# Nanobody mutants against an Alteromonadaceae carrier domain

The target is the carrier domain-containing protein from Alteromonadaceae.

Target sequence: MSMRETLLSIIEQSFEELNDTREPGNLLSFHPEVALYGANSSLDSVDLVNLLLAIEERIEDELDISFTIANEKALSQKNSPFKTVKSLCDYLQIELAK

Starting nanobody, numbered sequentially along the chain: QVQLVETGGGLVQAGGSLRLSCAASGSLLNVENMGWFRQAPGKEREFVATIKWSDGSPYYADSVKGRFTISRDNGKNMVYLQMHSLKPEDTAIYYCAAILVFYDRDFQLLVYWGQGTQVTVSS

Folding the sequences together gives this model.
Amino acid sequence: MSMRETLLSIIEQSFEELNDTREPGNLLSFHPEVALYGANSSLDSVDLVNLLLAIEERIEDELDISFTIANEKALSQKNSPFKTVKSLCDYLQIELAK
Amino acid sequence: QVQLVETGGGLVQAGGSLRLSCAASGSLLNVENMGWFRQAPGKEREFVATIKWSDGSPYYADSVKGRFTISRDNGKNMVYLQMHSLKPEDTAIYYCAAILVFYDRDFQLLVYWGQGTQVTVSS
């Protein structure tokens, strides 16, 4: 699998983990354009932190990389990593190739 | 830049109580929530409790509702976690977190973490 396919799988599994604790009428749908935060998202900031922690643990388990997503480097990005699933995946692909 | 220092961890028997403190320094300008997460060995870091910085509204994980109380002292930039009826499964490193959100263009998120304080609950 490519790195991008691996990262998308990791993000999808992390969505499923969050859905295990959510109400049936409030489940997250996984696709590249899903908003991670804001008026078009059912995640509050604590929910988003929980999602990022799940992603970070799967990255460490599958790729043996210790990485913190919501840091000052992410804040410095011209385009926010936290807008959509696609923007998060794009950011991770760049950062983890370093 | 936010620096967070936790105190108050320790060893306690099941059924006992502890109070954790988190001293925050630096700019709290964009802090949306402050609170506590915990991590037991071999498990992912998990949410415990937060307090919304704008109005003091608390929010708790189901596993701690009724046993833990989060509070703040805005005059001292302190956040507290009062823990009662402690169970062995509460054993973990407890981390203070400051969740910053920036709304002014694209949404941006930044989390500052403390170094953690150990809580050990013996049976």

All structures here are computed, and every verdict on binding comes from a prediction of the interface rather than a measurement.

## p.Tyr103Gln

In the binder's CDR3, Tyr103 rests against target Tyr37 and hydrogen-bonds to it. Predicted affinity is essentially unchanged by the swap, and the starting sequence remains the working design. Gln103 only grazes Tyr37, which suggests that the original pairing contributes little.

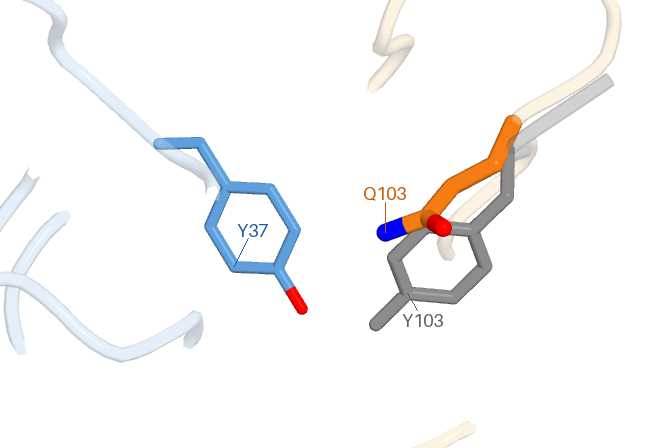
The p.Tyr103Gln swap beside target Tyr37, with the old side chain gray, the new one orange and target residues blue. These views use one predicted model apiece and draw its polar contacts as dashes; the text counts only contacts that most of the models share.

## p.Phe107Tyr + p.Leu110Gly

Phe107 in CDR3 lies against target Tyr37, Leu48 and Phe82, with a backbone hydrogen bond to Ser80. Leu110 contacts target Asn71 and Glu72. The modelled interface improves, and this mutant becomes the working design.

Tyr107 lies along the target's Tyr37–Gly38–Ala39 loop, while Gly110 just brushes target Leu75. Binder Glu32 and Tyr103 lose their hold on Tyr37. The hydroxyl may favor a more exposed site, and glycine may let CDR3 settle differently, but their contributions cannot be separated.

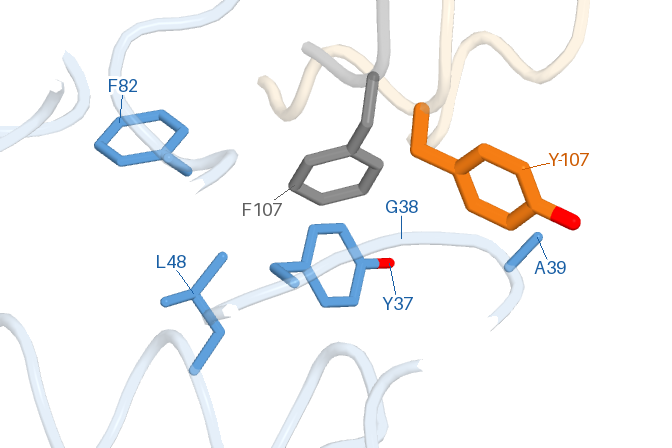
The p.Phe107Tyr swap with target Tyr37, Gly38, Ala39, Leu48 and Phe82.

## p.Asp106Pro + p.Tyr107Gln + p.Tyr112Trp

Within CDR3, Asp106 forms a salt bridge with target Lys83, Tyr107 covers the target's Tyr37 loop, and Tyr112 hydrogen-bonds to target Glu72. The mutant scores about level with the working design, which stays.

Pro106 gives up the salt bridge. Gln107 moves to target Lys83 and makes a backbone hydrogen bond to Ser80, Trp112 remains against Glu72, and binder Leu109 gains target Val49. The new contacts may offset those lost.

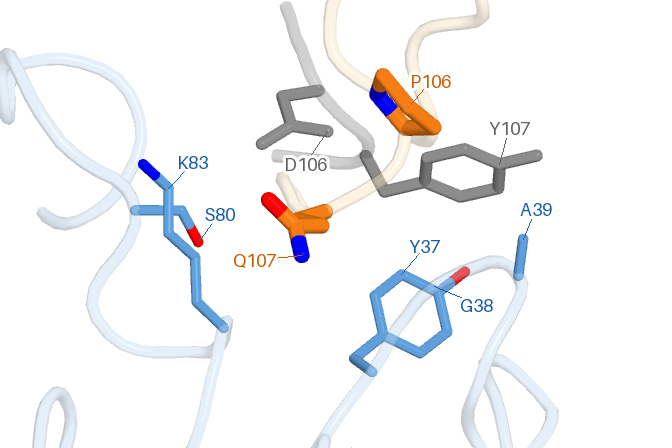
The p.Tyr107Gln and p.Asp106Pro swaps with target Tyr37, Gly38, Ala39, Ser80 and Lys83.

## p.Val101Phe

Val101 in CDR3 makes only glancing contact with target Tyr37 and Ser45. Phenylalanine here is predicted to diminish binding and is dropped. The ring presses against both residues, but binder Tyr107 loses target Ala39. Extra bulk may disturb a neighboring contact worth more than the one it adds.

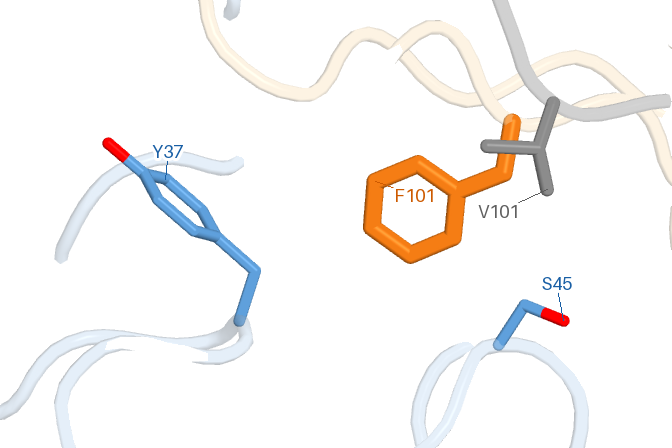
The p.Val101Phe swap with target Tyr37 and Ser45.

## p.Ile99Val + p.Arg105Val + p.Tyr107Gly

These CDR3 swaps replace Ile99, which sits on target Val46 and Val49; Arg105, which hydrogen-bonds to the backbone of target Leu75; and Tyr107 on the target's Tyr37 loop. Predicted affinity decreases sharply, and the mutant is discarded. No reliable binding pose emerges. Every swap shrinks a contacting side chain, so the combined loss of surface is a plausible cause.

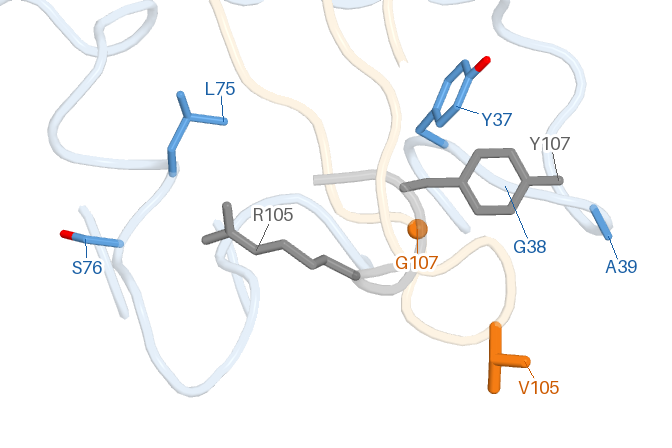
The p.Tyr107Gly and p.Arg105Val swaps with target Tyr37, Gly38, Ala39, Leu75 and Ser76.

## p.Tyr107Gln

Glutamine now replaces Tyr107 alone, removing the ring that spans target Tyr37, Gly38 and Ala39. This mutant scores far below the working design and is set aside.

Gln107 retains only Tyr37, suggesting that a broad ring suits this loop better than a flexible amide. The same swap was tolerated alongside Pro106 and Trp112, so one or both apparently compensate, perhaps by repositioning CDR3.

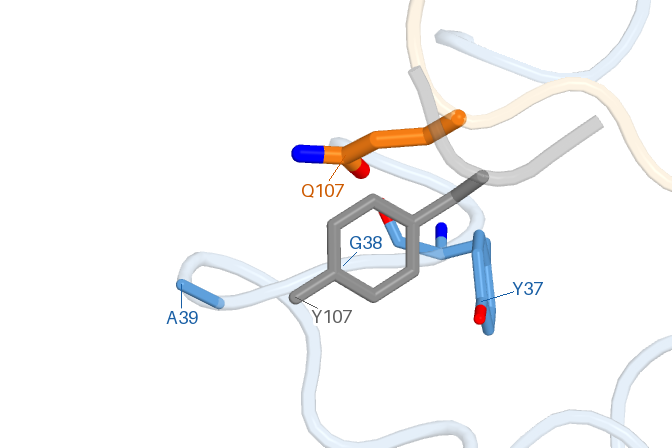
The p.Tyr107Gln swap with target Tyr37, Gly38 and Ala39.

## p.Asn33Tyr

Asn33 in CDR1 hydrogen-bonds to target Ser45 and touches Val46, at the start of a helix. The swap is predicted to boost binding and enters the working design. Tyr33 keeps Val46 and hydrogen-bonds to target Asp44 instead. Its ring probably covers the hydrophobic valine better than the small amide does; whether the new bond matters is less clear.

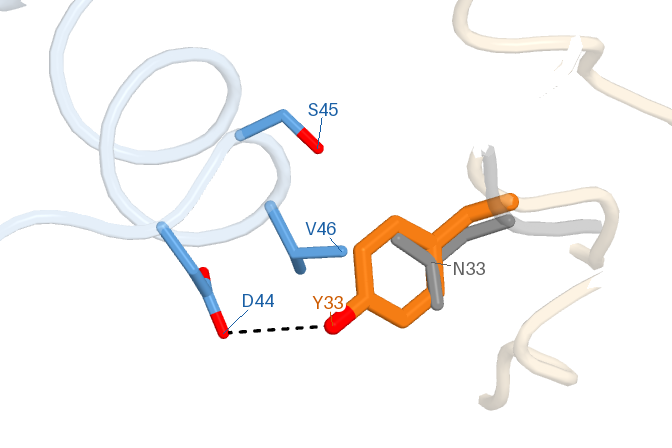
The p.Asn33Tyr swap with target Asp44, Ser45 and Val46.

## p.Thr50Glu + p.Arg105Leu

Thr50 in CDR2 touches target Val46, and Arg105 in CDR3 hydrogen-bonds to the backbone of target Leu75. The modelled interface deteriorates badly, leaving the working design in place. The mutant cannot be positioned with confidence. Glutamate would bring charge against a hydrophobic residue, and leucine's side chain cannot hydrogen-bond; either could be responsible.

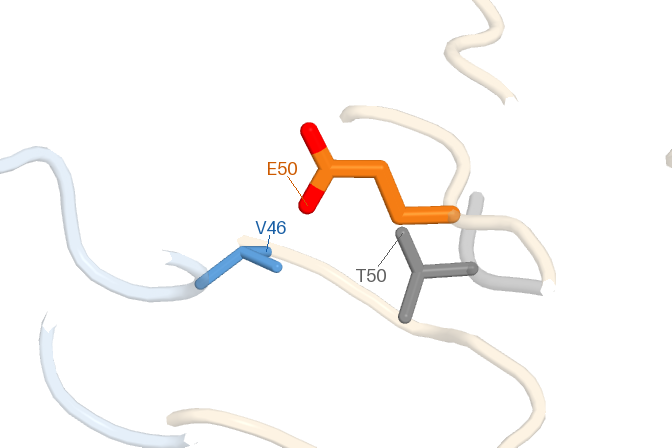
The p.Thr50Glu swap with target Val46.

## p.Glu32Arg + p.Tyr107Val

Glu32 in CDR1 hydrogen-bonds to target Ser45, while Tyr107 lines the target's Tyr37 loop. Together the swaps are predicted to impair binding severely, and neither is kept. With the pose uncertain, the explanation is tentative: valine seems too short to span the loop, and arginine reverses the charge beside Ser45.

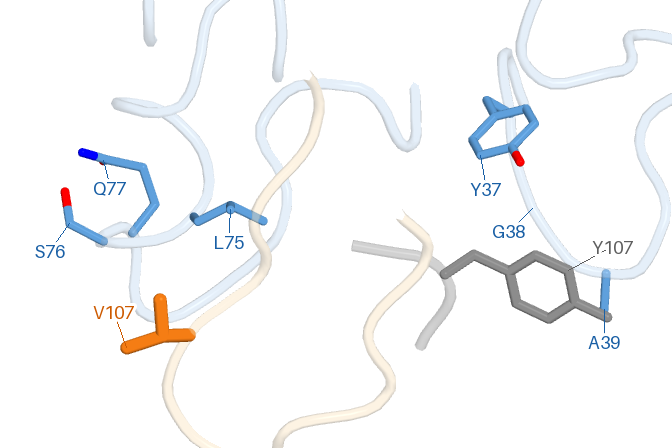
The p.Tyr107Val swap, overlaid on the working design's pose, with target Tyr37, Gly38, Ala39, Leu75, Ser76 and Gln77.

## p.Val101Thr + p.Gln108His

Val101 lightly touches target Tyr37 and Ser45. Gln108, also in CDR3, hydrogen-bonds to the backbone of target Ala74 and Gln77 and lies against Leu75 and Ser80. Predicted affinity decreases steeply, so the working design stands.

No dependable pose is found. A rigid histidine may be unable to reproduce glutamine's bonds at the helix end, though the added polarity at position 101 could also contribute.

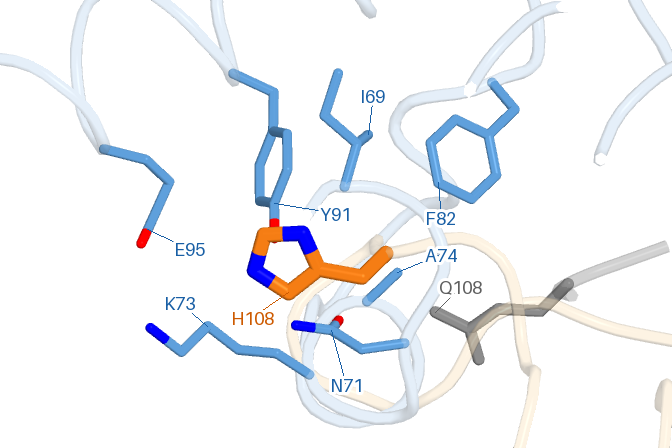
The p.Gln108His swap, overlaid on the working design's pose, with target Ile69, Asn71, Lys73, Ala74, Phe82, Tyr91 and Glu95.

## p.Tyr33Asn + p.Tyr107Phe + p.Gln108Asn

This mutant restores the starting residues in place of Tyr33, which meets target Asp44 and Val46, and Tyr107, which meets the target's Tyr37 loop. It also shortens Gln108, the partner of the target backbone at Ala74 and Gln77. It scores well below the working design, a large loss, and is abandoned.

Asn33 and Phe107 resume their original contacts, and binder Glu32, Val101 and Tyr103 engage target Tyr37. Asn108 bonds to the backbone of target Leu75, while binder Arg105 loses its bond there. The recovered contacts apparently do not make up for those surrendered.

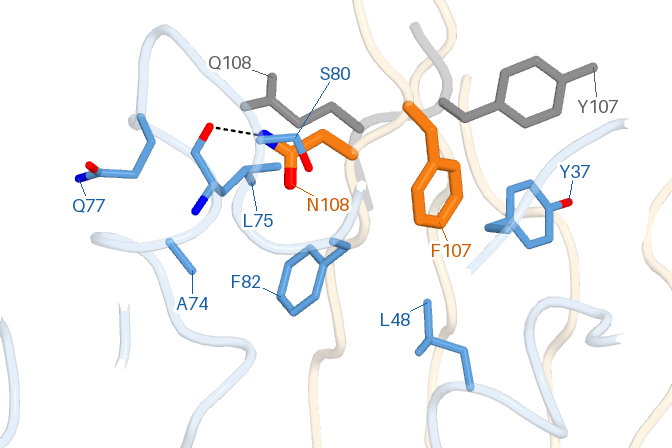
The p.Gln108Asn and p.Tyr107Phe swaps with target Tyr37, Leu48, Ala74, Leu75, Gln77, Ser80 and Phe82.

## p.Gln108Lys + p.Val111Leu

Gln108 bonds to the target backbone at Ala74 and Gln77. Val111, further along CDR3, touches target Ala70 and Asn71 and makes backbone-to-backbone hydrogen bonds with Asn71 and Glu72. The modelled interface deteriorates greatly, and both swaps are rejected.

The binder's placement is unresolved. Lysine lacks glutamine's ability to both donate and accept hydrogen bonds, and leucine may crowd the closely paired backbones.

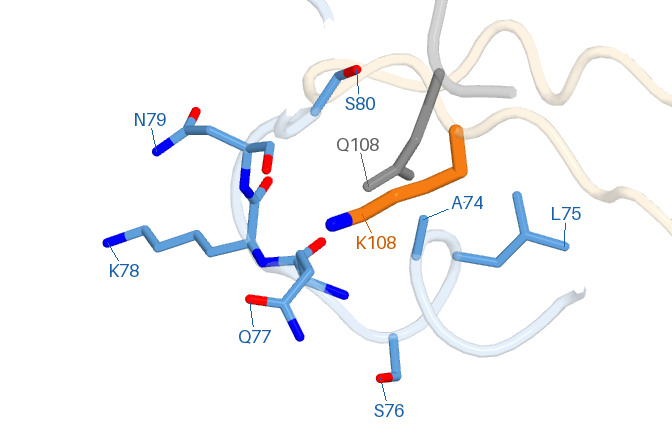
The p.Gln108Lys swap, overlaid on the working design's pose, with target residues Ala74 through Ser80.

## p.Tyr33Arg + p.Val111Pro

Tyr33 contacts target Asp44 and Val46, and Val111 pairs with the target backbone at Asn71 and Glu72. The combination is predicted to diminish binding drastically and goes no further. It yields no trustworthy pose. Proline has no backbone amide hydrogen and could break the pairing, while arginine may be a poor cover for Val46.

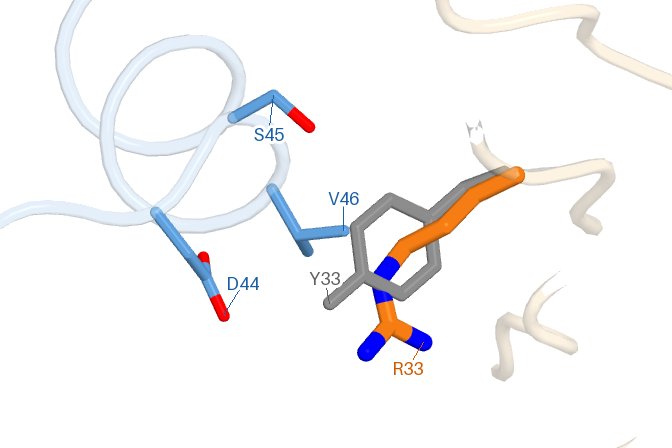
The p.Tyr33Arg swap, overlaid on the working design's pose, with target Asp44, Ser45 and Val46.

## p.Tyr107Phe + p.Leu109Phe + p.Tyr112Gln

In CDR3, Tyr107 lies on the target's Tyr37 loop, Leu109 nestles among target Tyr37, Ser45, Leu48 and Phe82, and Tyr112 rests on target Glu72 and Leu75. The mutant scores far below the working design, which is retained.

Its pose is too uncertain to give contacts. Phe109 might overfill its pocket, but the lost hydroxyl at 107 and lost ring at 112 are also candidates.

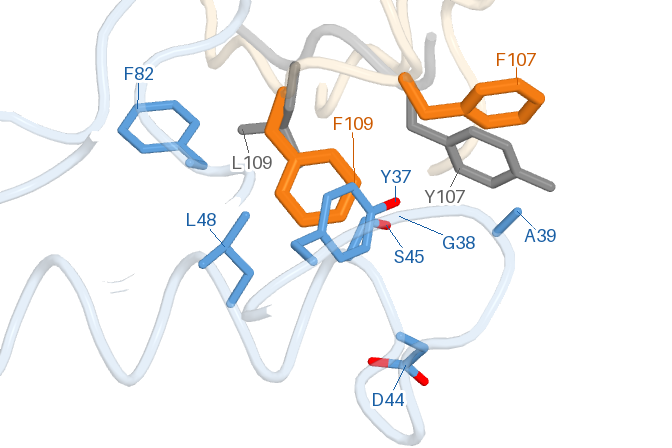
The p.Leu109Phe and p.Tyr107Phe swaps, overlaid on the working design's pose, with target Tyr37, Gly38, Ala39, Asp44, Ser45, Leu48 and Phe82.

## p.Tyr33Ile + p.Asp106Met + p.Tyr112His

Tyr33 meets target Asp44 and Val46, Asp106 pairs with target Lys83, and Tyr112 covers target Glu72 and Leu75. Predicted affinity decreases by a wide margin, and nothing is carried forward.

The binder adopts a different pose, with Ile33 on target Val46 and Val49, Met106 on target Tyr37, and His112 lacking a stable partner. Losing the salt bridge and both tyrosines together may leave the earlier orientation poorly anchored.

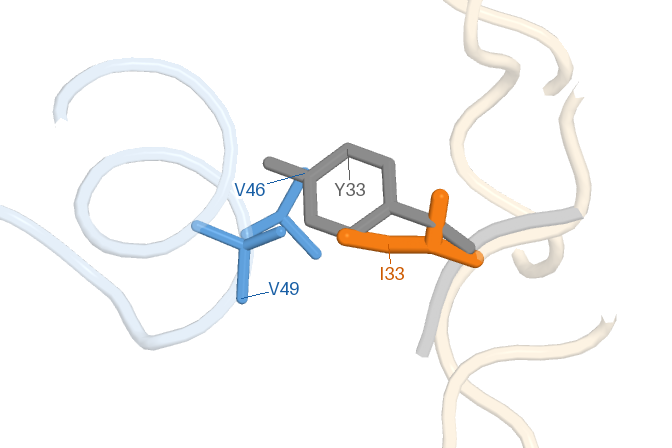
The p.Tyr33Ile swap with target Val46 and Val49, the working design overlaid on the mutant's pose.

## p.Glu32Asp + p.Tyr33His + p.Leu100Val

Glu32 hydrogen-bonds to target Ser45, and Tyr33 bonds to target Asp44 while touching Val46. Leu100 in CDR3 has no persistent target contact. The swaps are predicted to improve binding, making this the working design.

Asp32 preserves the Ser45 bond. His33 stays on Val46 without bonding to Asp44, so that bond appears dispensable. Val100 remains out of contact, binder Val111 gains target Val49, and binder Thr50 loses Val46. Smaller side chains may permit a closer fit, but the contacts do not single out a cause.

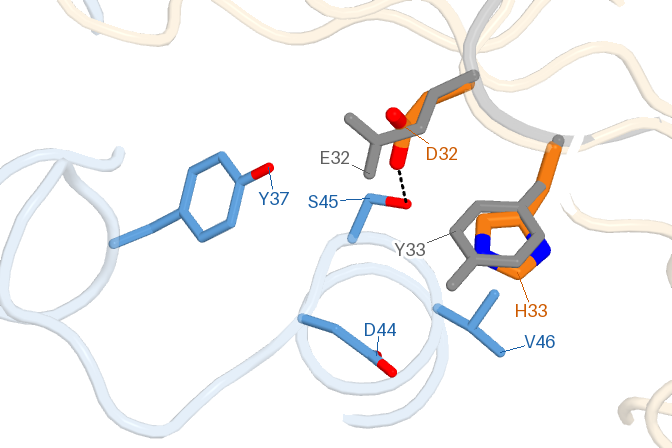
The p.Tyr33His and p.Glu32Asp swaps with target Tyr37, Asp44, Ser45 and Val46.

## p.Gln108Asn + p.Gly110Leu

Gln108 bonds to the backbone of target Ala74 and Gln77, while Gly110 skims target Asn71 and Leu75. The modelled interface deteriorates, and the mutant is not adopted.

Asn108 touches target Leu75, Ser80 and Phe82 but loses the backbone bonds. Leu110 regains target Asn71 and Glu72, yet binder Val111 loses Ala70 and its bond to Asn71, and Leu109 trades target Tyr37 for Val49. Binder Val101 and Trp113 also gain contacts, but the lost hydrogen bonds seem to matter more.

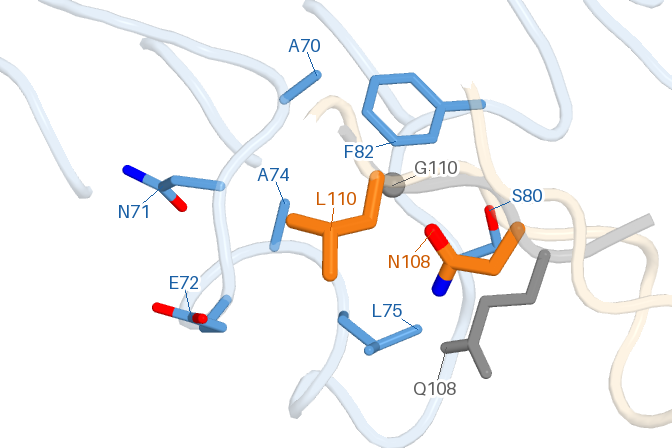
The p.Gln108Asn and p.Gly110Leu swaps with target Ala70, Asn71, Glu72, Ala74, Leu75, Ser80 and Phe82.

## p.His33Asn + p.Tyr107Phe + p.Gln108Asn

His33 sits on target Val46, Tyr107 follows the target's Tyr37 loop, and Gln108 bonds to target Ala74 and Gln77. This set is predicted to impair binding, so the working design holds.

Asn33 recovers its bond to target Ser45. Phe107 returns to target Leu48 and Phe82, possibly displacing binder Leu109, which shifts from target Tyr37 to Val49. Asn108 bonds to Ala74 and Ser80 but misses Gln77. That shorter reach may contribute, though no mutant tests it alone.

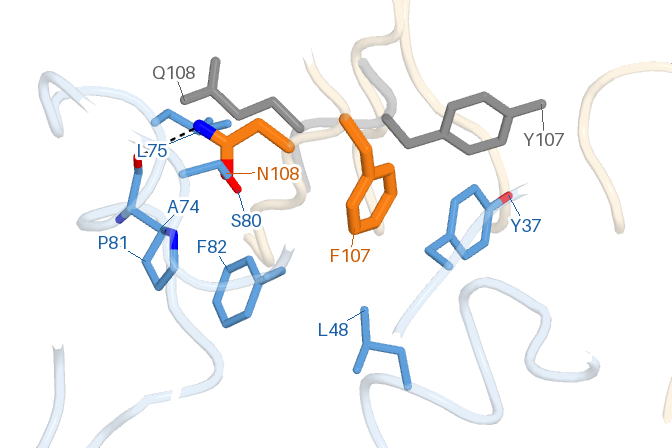
The p.Gln108Asn and p.Tyr107Phe swaps with target Tyr37, Leu48, Ala74, Leu75, Ser80, Pro81 and Phe82.

## The resulting design

The best design carries p.Glu32Asp + p.Asn33His + p.Leu100Val + p.Phe107Tyr + p.Leu110Gly. It scores far above the starting nanobody, with a confidently predicted interface.

Final sequence: QVQLVETGGGLVQAGGSLRLSCAASGSLLNVDHMGWFRQAPGKEREFVATIKWSDGSPYYADSVKGRFTISRDNGKNMVYLQMHSLKPEDTAIYYCAAIVVFYDRDYQLGVYWGQGTQVTVSS

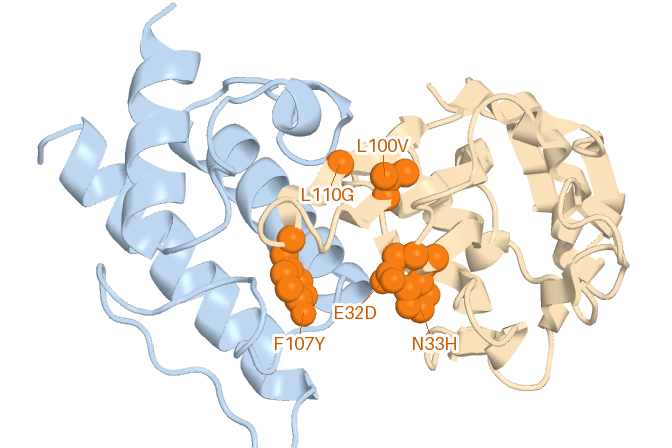
The whole final complex, with the target pale blue, the binder pale orange and side chains that differ from the start as orange spheres.

## What the target wants

The predictions favor hydrophobic cover for the target helix bearing Val46, Val49 and Leu53, supplied largely by binder Phe37, Phe47, Ile99 and Val111. Beside it, they favor an acidic residue at binder position 32 for target Ser45, and a ring, histidine or tyrosine, at 33 over Val46.

In CDR3, the favored arrangement has Tyr107 along the target's Tyr37 loop, Leu109 against target Leu48 and Phe82, and Asp106 opposite target Lys83. Gln108 and the backbone of Val111 hydrogen-bond to the target's main chain, with a small Gly110 between them, and an aromatic residue at 112 rests on target Glu72.

The clearest things to avoid are bulk at binder position 101 and loss of the ring at 107 without compensation. Replacing Gln108 or Val111, or putting charge against target Val46, also looks unfavorable in the predictions, although that evidence comes only from combined swaps.